The target is pantoate--beta-alanine ligase from an Actinomycetes bacterium.

Target sequence: MRVVRTVDEMTQVALSHKVGLVPTMGAFHPGHLSLMRAARAECETVVVSLFVNPAQFGASEDLELYPRDEERDARLAAEAGVDVLFVPSAEEMYPKGFGTWVEVEEVGGEAAARPGHFRGVATVCVKLFDIIRPDVAFFGQKDGQQAAVLRRVVRDLNLAVELRVLPTVRDVDGLALSSRNVHTCSGV

Starting binder: GSLTRREVFKKMREFSKEKMDIYYEIMKKIDYTDKNAKEKLKKELEKYLSEEEIEVIFQFEDYHWI

Computed backbone of the complex, before any changes:
């Protein structure tokens, strides 16, 4: 597995078709591993991004408290058969003077509760898609709103990337295989 | 859960390295294509972690994928 830390280096890495991307904020759990295995099964090259995106955290949100363990995450990615781990800094992704944003209009639910969150998600995903140029990007279906936002971005901007939205083990009533549902301690 | 996102992140950071290494080794053996995956994960974690600590882990897993 190759660890890449700069945008310039990531754009220069020769990637063999079909290229799969699993975008993450690190602190991997079994759900992230399932996305990496799906990418490994479908794609010739598997790239995982590890980036705690400050753009999707609001001023009252706890960016500084987000758990981080790059060494553990890198071991999990390597064992899952990931070829490239892209670990940019915030300064690499959002250099001084950065002022371009991707906004998806009329998104209700979580967007209303977390202003600017999906703008931050949409922006980082478009950046990652242009930096890495994956053929396929893999996402968990956590609540469906994130998937709906990303589908609109890909459609409206005519992006070449295909989205694979995999069922998560989230809950049975959400039609996702939620780990909370099998535990019943989360009220499902 | 009853925990806020802030509380979940803080509690995740408060785990000892030993407890995080235990979670790491157990999670590698869990296949989330199995419908019983979290029941199996919970049963293994209960050997080492409290019910409250396991709930924090599961609330964190529900929270962020990207």
């Amino acid at each position: 597995m190759r660890v890449v830390r700069t945008v310039d280096e990531m754009t220069q890495v020769a990637l063999s078709h079909k290229v799969g991307l699993v975008p993450t904020m690190g602190a991997f759990h079994p759900g992230h591993l399932s996305l990496m295995r799906a990418a490994r099964a479908e794609c010739e090259t598997v790239v995982v991004s590890l980036f705690v995106n400050p753009a999707q955290f609001g001023a009252s949100e706890d960016l500084e408290l987000y758990p981080r363990d790059e060494e553990r995450d890198a071991r999990l990615a390597a064992e899952a058969g990931v070829d490239v781990l892209f670990v940019p800094s915030a300064e690499e992704m959002y250099p001084k003077g950065f002022g371009t944003w991707v906004e998806v209009e009329e998104v209700g639910g979580e967007a209303a509760a977390r202003p600017g969150h999906f703008r931050g998600v949409a922006t980082v995903c478009v950046k990652l898609f242009d930096i890495i140029r994956p053929d396929v990007a893999f996402f968990g279906q956590k609540d469906g709103q994130q998937a709906a936002v990303l589908r609109r971005v890909v459609r409206d901007l005519n992006l070449a990337v295909e989205l694979r939205v995999l069922p998560t083990v989230r809950d049975v009533d959400g039609l996702a295989l939620s780990s909370r549902n099998v535990h019943t301690c989360s009220g499902v | 859960g009853s925990l806020t996102r802030r509380e979940v992140f803080k509690k995740m950071r408060e785990f000892s390295k030993e407890k995080m290494d235990i979670y790491y080794e157990i999670m590698k053996k869990i296949d989330y294509t199995d419908k019983n995956a979290k029941e199996k994960l919970k049963k293994e974690l209960e050997k080492y972690l409290s019910e409250e600590e396991i709930e924090v882990i599961f609330q964190f897993e529900d929270y962020h994928w990207i």

All structures and effects described here come from computation, not from measurement.

## Design 1: position 9

Mutating F to L at position 9 lowers predicted affinity. The first-helix phenylalanine lies against target L65, Y66 and P67, while leucine keeps only Y66. Binder M12 and R13 also lose P67, suggesting that this patch needs the broad ring. The starting binder remains the parent sequence.

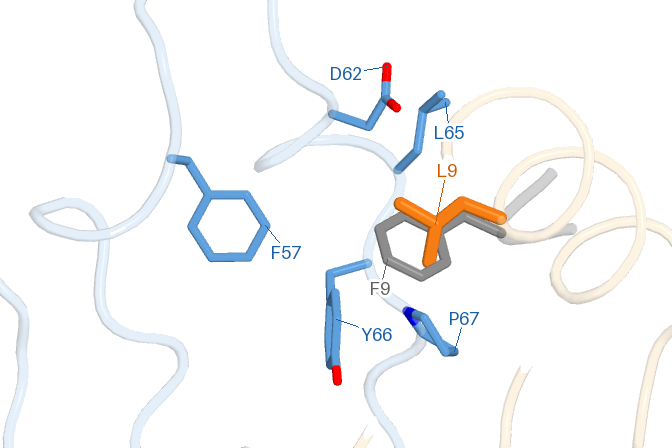
F to L at position 9, with the old side chain gray, the new one orange, and target residues including L65, Y66 and P67 blue. In every panel, a dashed line is a polar contact in that particular model; only those that persist from model to model count as bonds in the text.

## Design 2: positions 39 and 60

With E to Q at position 39 and F to Y at position 60, predicted affinity falls sharply. Residue 39 has no lasting target contact either way. Binder F60 nestles against target A27, Y66 and P67; tyrosine hydrogen-bonds to the A27 backbone and meets H29, but loses Y66. The hydroxyl may displace the ring, though neither mutation is tested alone.

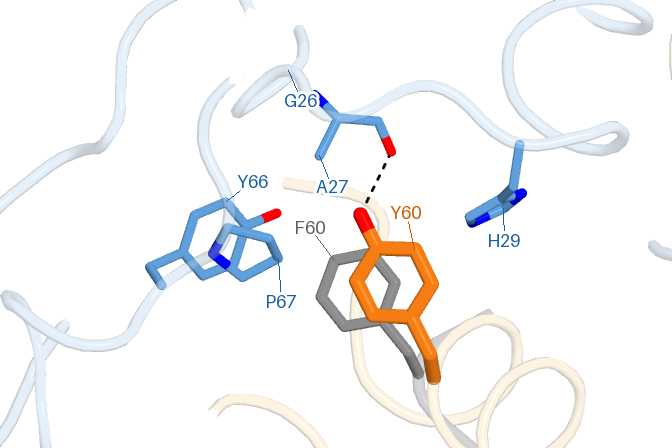
F to Y at position 60, with target A27, H29, Y66 and P67.

## Design 3: position 66

Predicted affinity rises with I to L at position 66. This terminal residue still touches target P23 and F139 and keeps its backbone hydrogen bond to Q56, but now also reaches T24. Leucine's branching may fit the pocket better. This becomes the parent sequence.

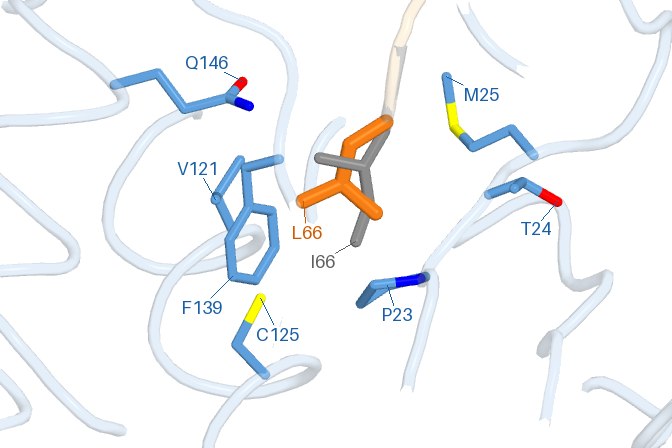
I to L at position 66, with target P23, T24 and F139.

## Design 4: position 21

The mutation D to A at position 21 reduces predicted affinity. The second-helix aspartate forms a salt bridge with target R72, which small, uncharged alanine cannot replace. That loss is the likely cause, and the aspartate stays.

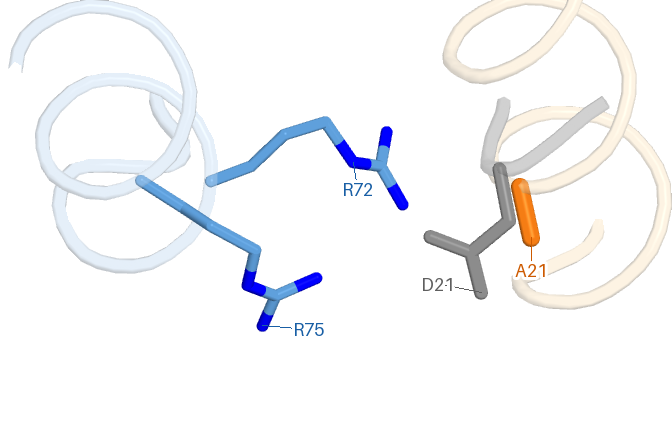
D to A at position 21, with target R72 and R75.

## Design 5: positions 13 and 30

Combining R to K at position 13 with I to F at position 30 lowers predicted affinity. Binder R13 hydrogen-bonds to the backbone of target E64 and Y66 and touches L65 and P67; lysine retains only L65. Residue 30 keeps its backbone bond to target R37 but loses P30. Arginine's branched hydrogen-bonding head may be missed, although either mutation could be responsible.

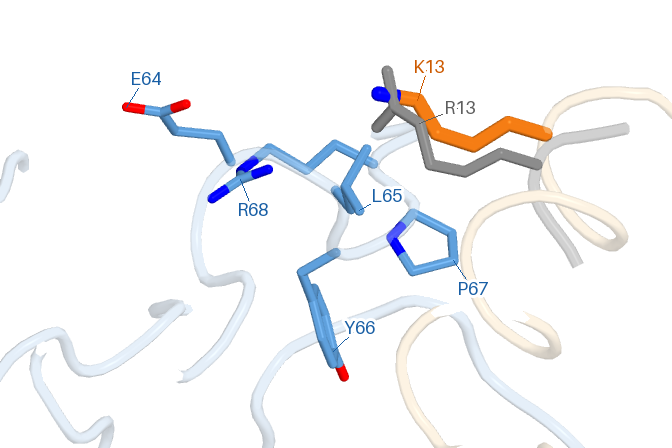
R to K at position 13, with target E64, L65, Y66 and P67.

## Design 6: position 64

On mutating H to N at position 64, predicted affinity rises. In the binder's tail, histidine touches target Y66 and makes a backbone hydrogen bond with H29. Asparagine keeps both partners and adds hydrogen bonds involving the A27 backbone and H32. The compact amide seems to suit this polar site, though the binder also shifts, bringing its R5 against target F57. N64 joins L66 in the parent sequence.

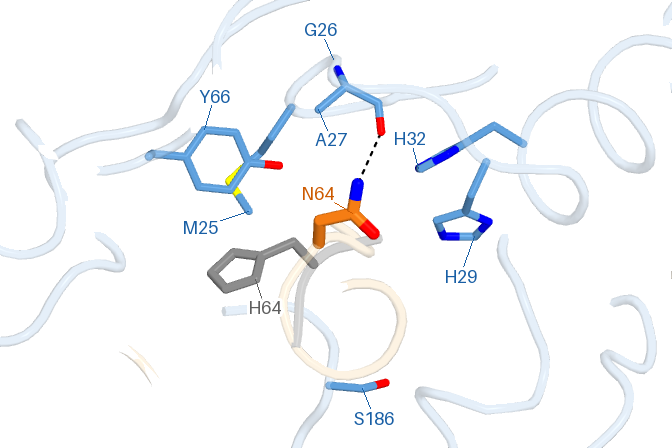
H to N at position 64, with target A27, H29, H32 and Y66.

## Design 7: positions 62 and 64

Predicted affinity falls with D to L at position 62 plus N to T at position 64. Either residue at 62 only grazes the target. Threonine still bonds to target H29 and H32 but loses asparagine's hydrogen bond to the A27 backbone, and binder R13 loses its bond to target E64. These losses may matter, but the mutations cannot be judged separately.

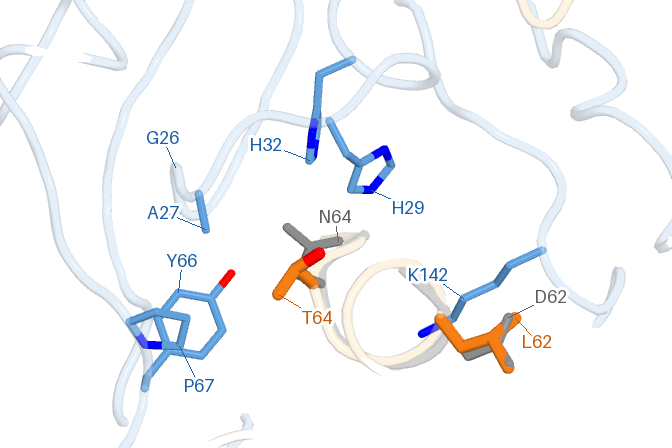
N to T at position 64 and D to L at position 62, with target A27, H29, H32 and K142.

## Design 8: position 58

After F to W at position 58, predicted affinity drops steeply. The fourth-helix phenylalanine makes no consistent target contact. Tryptophan reaches target L177, but the binder shifts and its M27 loses target F28, H29 and L33. The larger ring may disturb how the binder sits.

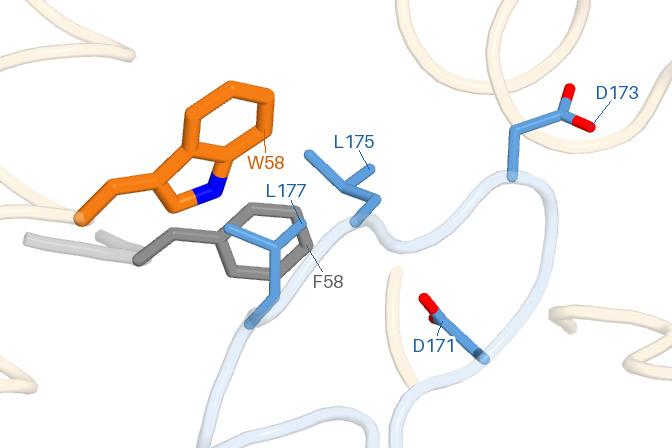
F to W at position 58, with target L175 and L177.

## Design 9: positions 6 and 23

Pairing R to P at position 6 with Y to I at position 23 brings a large fall in predicted affinity. Residue 6 trades target L65 for D62, and residue 23 loses its faint contact with target F28, H29 and P30. The binder moves, pulling its M27 off target F28 and L33. Proline may strain the first helix, or losing tyrosine may loosen the second.

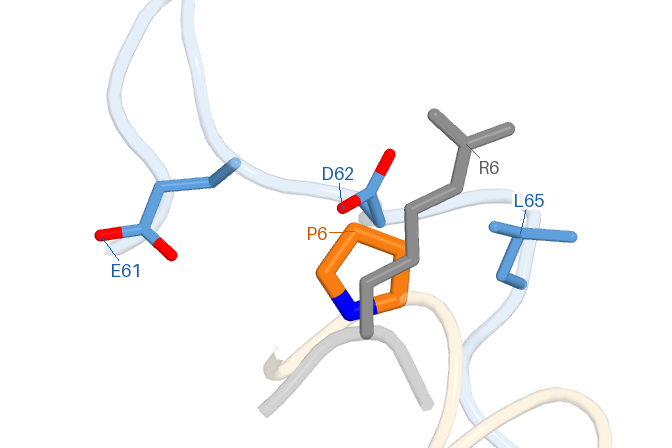
R to P at position 6, with target E61, D62 and L65.

## Design 10: positions 51 and 58

E to K at position 51 with F to V at position 58 sends predicted affinity far down. Neither position holds a target contact before or after, so contacts do not explain this. Given the tryptophan result, F58 may support the binder's fold, though the charge reversal could also contribute.

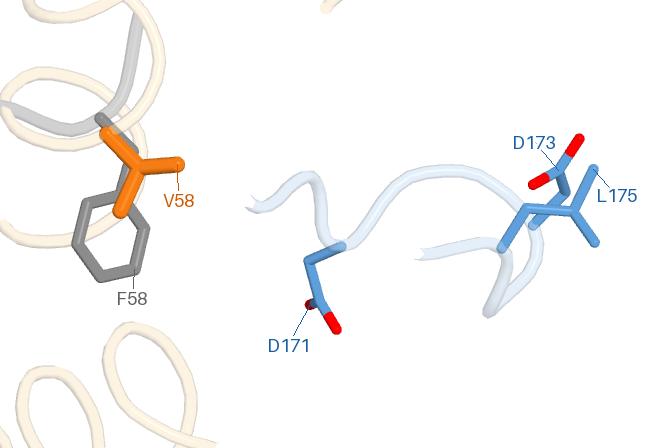
F to V at position 58, with target D171, D173 and L175.

## Design 11: position 42

Predicted affinity falls sharply with K to E at position 42. Neither side chain engages the target steadily from the third helix, although binder R5 loses target F57 and binder K38 loses V169. Repulsion from nearby target D173 is possible, but the contacts leave the cause unclear.

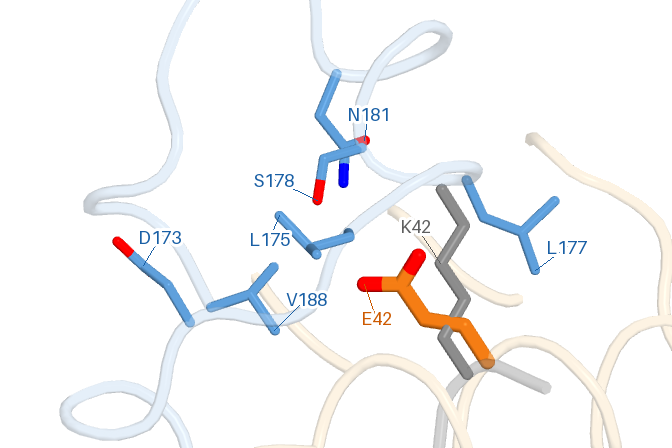
K to E at position 42, with target D173, L175 and L177.

## Design 12: position 21

D to E at position 21 leaves predicted affinity about level. Aspartate now pairs with target R72 and R75, and glutamate with R75 only. Together with the alanine result, this suggests that charge matters more than length. The parent sequence keeps aspartate.

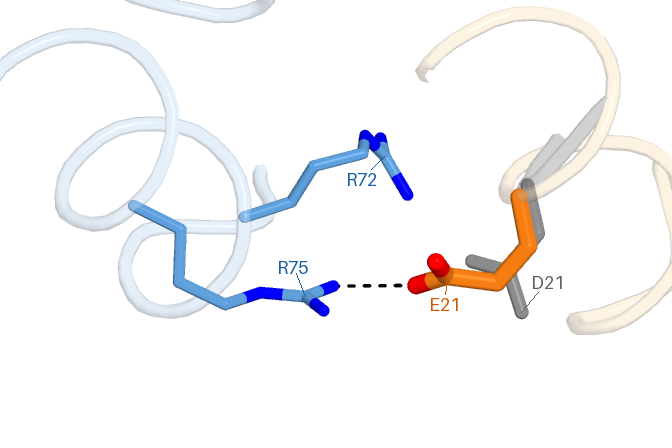
D to E at position 21, with target R72 and R75.

## Design 13: positions 12 and 30

With M to Y at position 12 and I to Y at position 30, predicted affinity rises. Y12 preserves methionine's contact with target P67, while Y30 loses target P30 but keeps the backbone bond to R37. New hydrogen bonds link binder R13, K17 and D31 to target L65, R72 and S34, respectively. The gain may therefore be indirect, and neither tyrosine can be credited alone. Both enter the parent sequence.

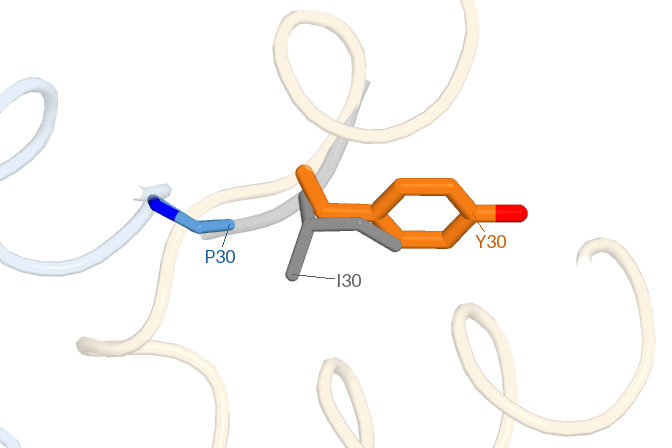
I to Y at position 30, with target P30.

## Design 14: position 62

Predicted affinity barely moves with D to E at position 62. Aspartate touches target L177, whereas glutamate only brushes K142, so the L177 contact appears dispensable. The parent sequence is unchanged.

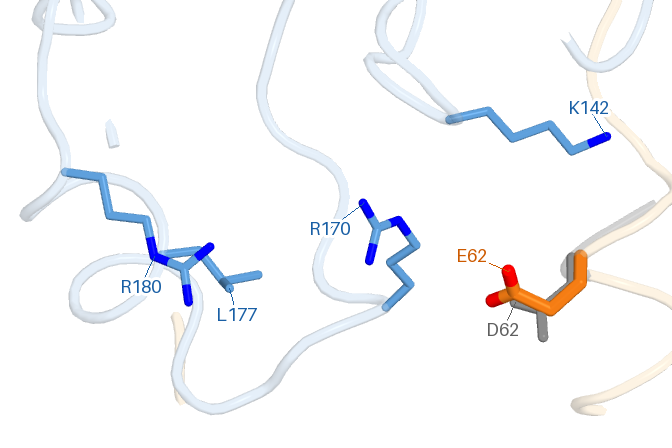
D to E at position 62, with target K142 and L177.

## Design 15: positions 6 and 66

R to K at position 6 together with L to I at position 66 has little effect on predicted affinity. Lysine keeps target L65 but loses arginine's contacts with D62 and E64, including the salt bridges. Isoleucine keeps target P23 and F139, adding V124 and a backbone bond to Q146. The effects may be small or may cancel, and neither mutation is kept.

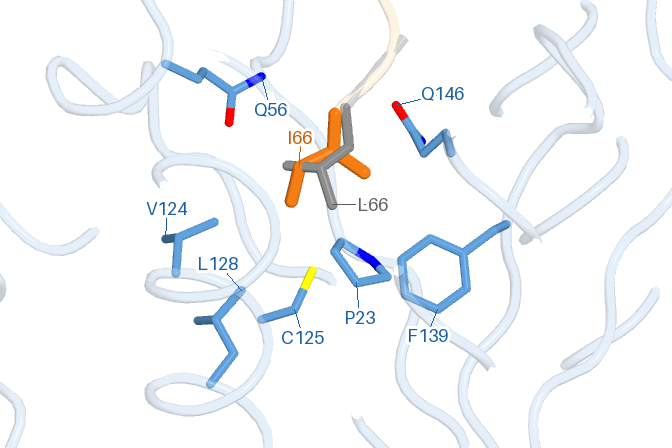
L to I at position 66, with target P23, V124, F139 and Q146.

## Design 16: position 32

Mutating Y to L at position 32 cuts predicted affinity heavily. The loop tyrosine covers target P30 and G31. Leucine keeps P30 and the backbone bond to S34 but exchanges G31 for V169, and binder K17 loses its bond to target R72. A flat ring probably fits better over the exposed glycine.

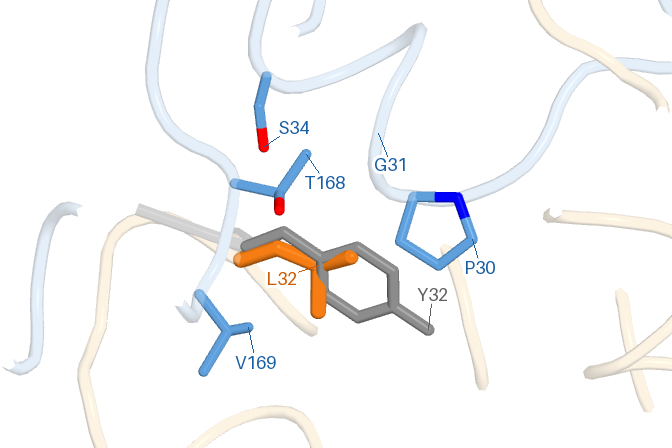
Y to L at position 32, with target P30, G31, S34 and V169.

## Final sequence and interface preferences

Design 13 is the best overall: GSLTRREVFKKYREFSKEKMDIYYEIMKKYDYTDKNAKEKLKKELEKYLSEEEIEVIFQFEDYNWL

It carries Y12, Y30, N64 and L66, and its predicted affinity is far above that of the starting binder.

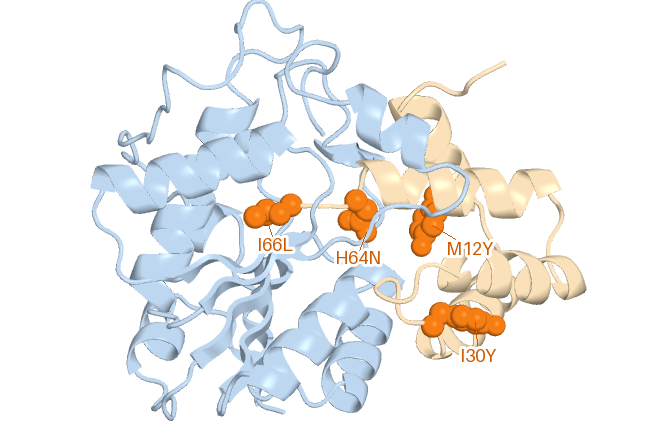
The final complex, with the target pale blue, the binder pale orange, and side chains that differ from the start as orange spheres.

The predictions favor aromatic binder residues against the target's L65 to P67 loop, clearly F9 and probably F60, with R13 bonding to its backbone. They also favor Y32 over target P30 and G31, an acid at position 21 facing R72 and R75, and the tyrosines at 12 and 30 as a pair.

In the tail, they favor a compact amide at 64 near target A27 and H29, and a branched hydrophobic residue at 66 against P23 and F139, with leucine ahead when tested alone. Binder W65 and M27 make broad contacts but are never varied, while position 62 accepts either acid.

The predictions argue against shrinking the rings at 9 and 32, removing the charge at 21 and, less certainly, placing proline at 6. They also favor keeping F58 and K42, which matter despite having no steady contact with the target.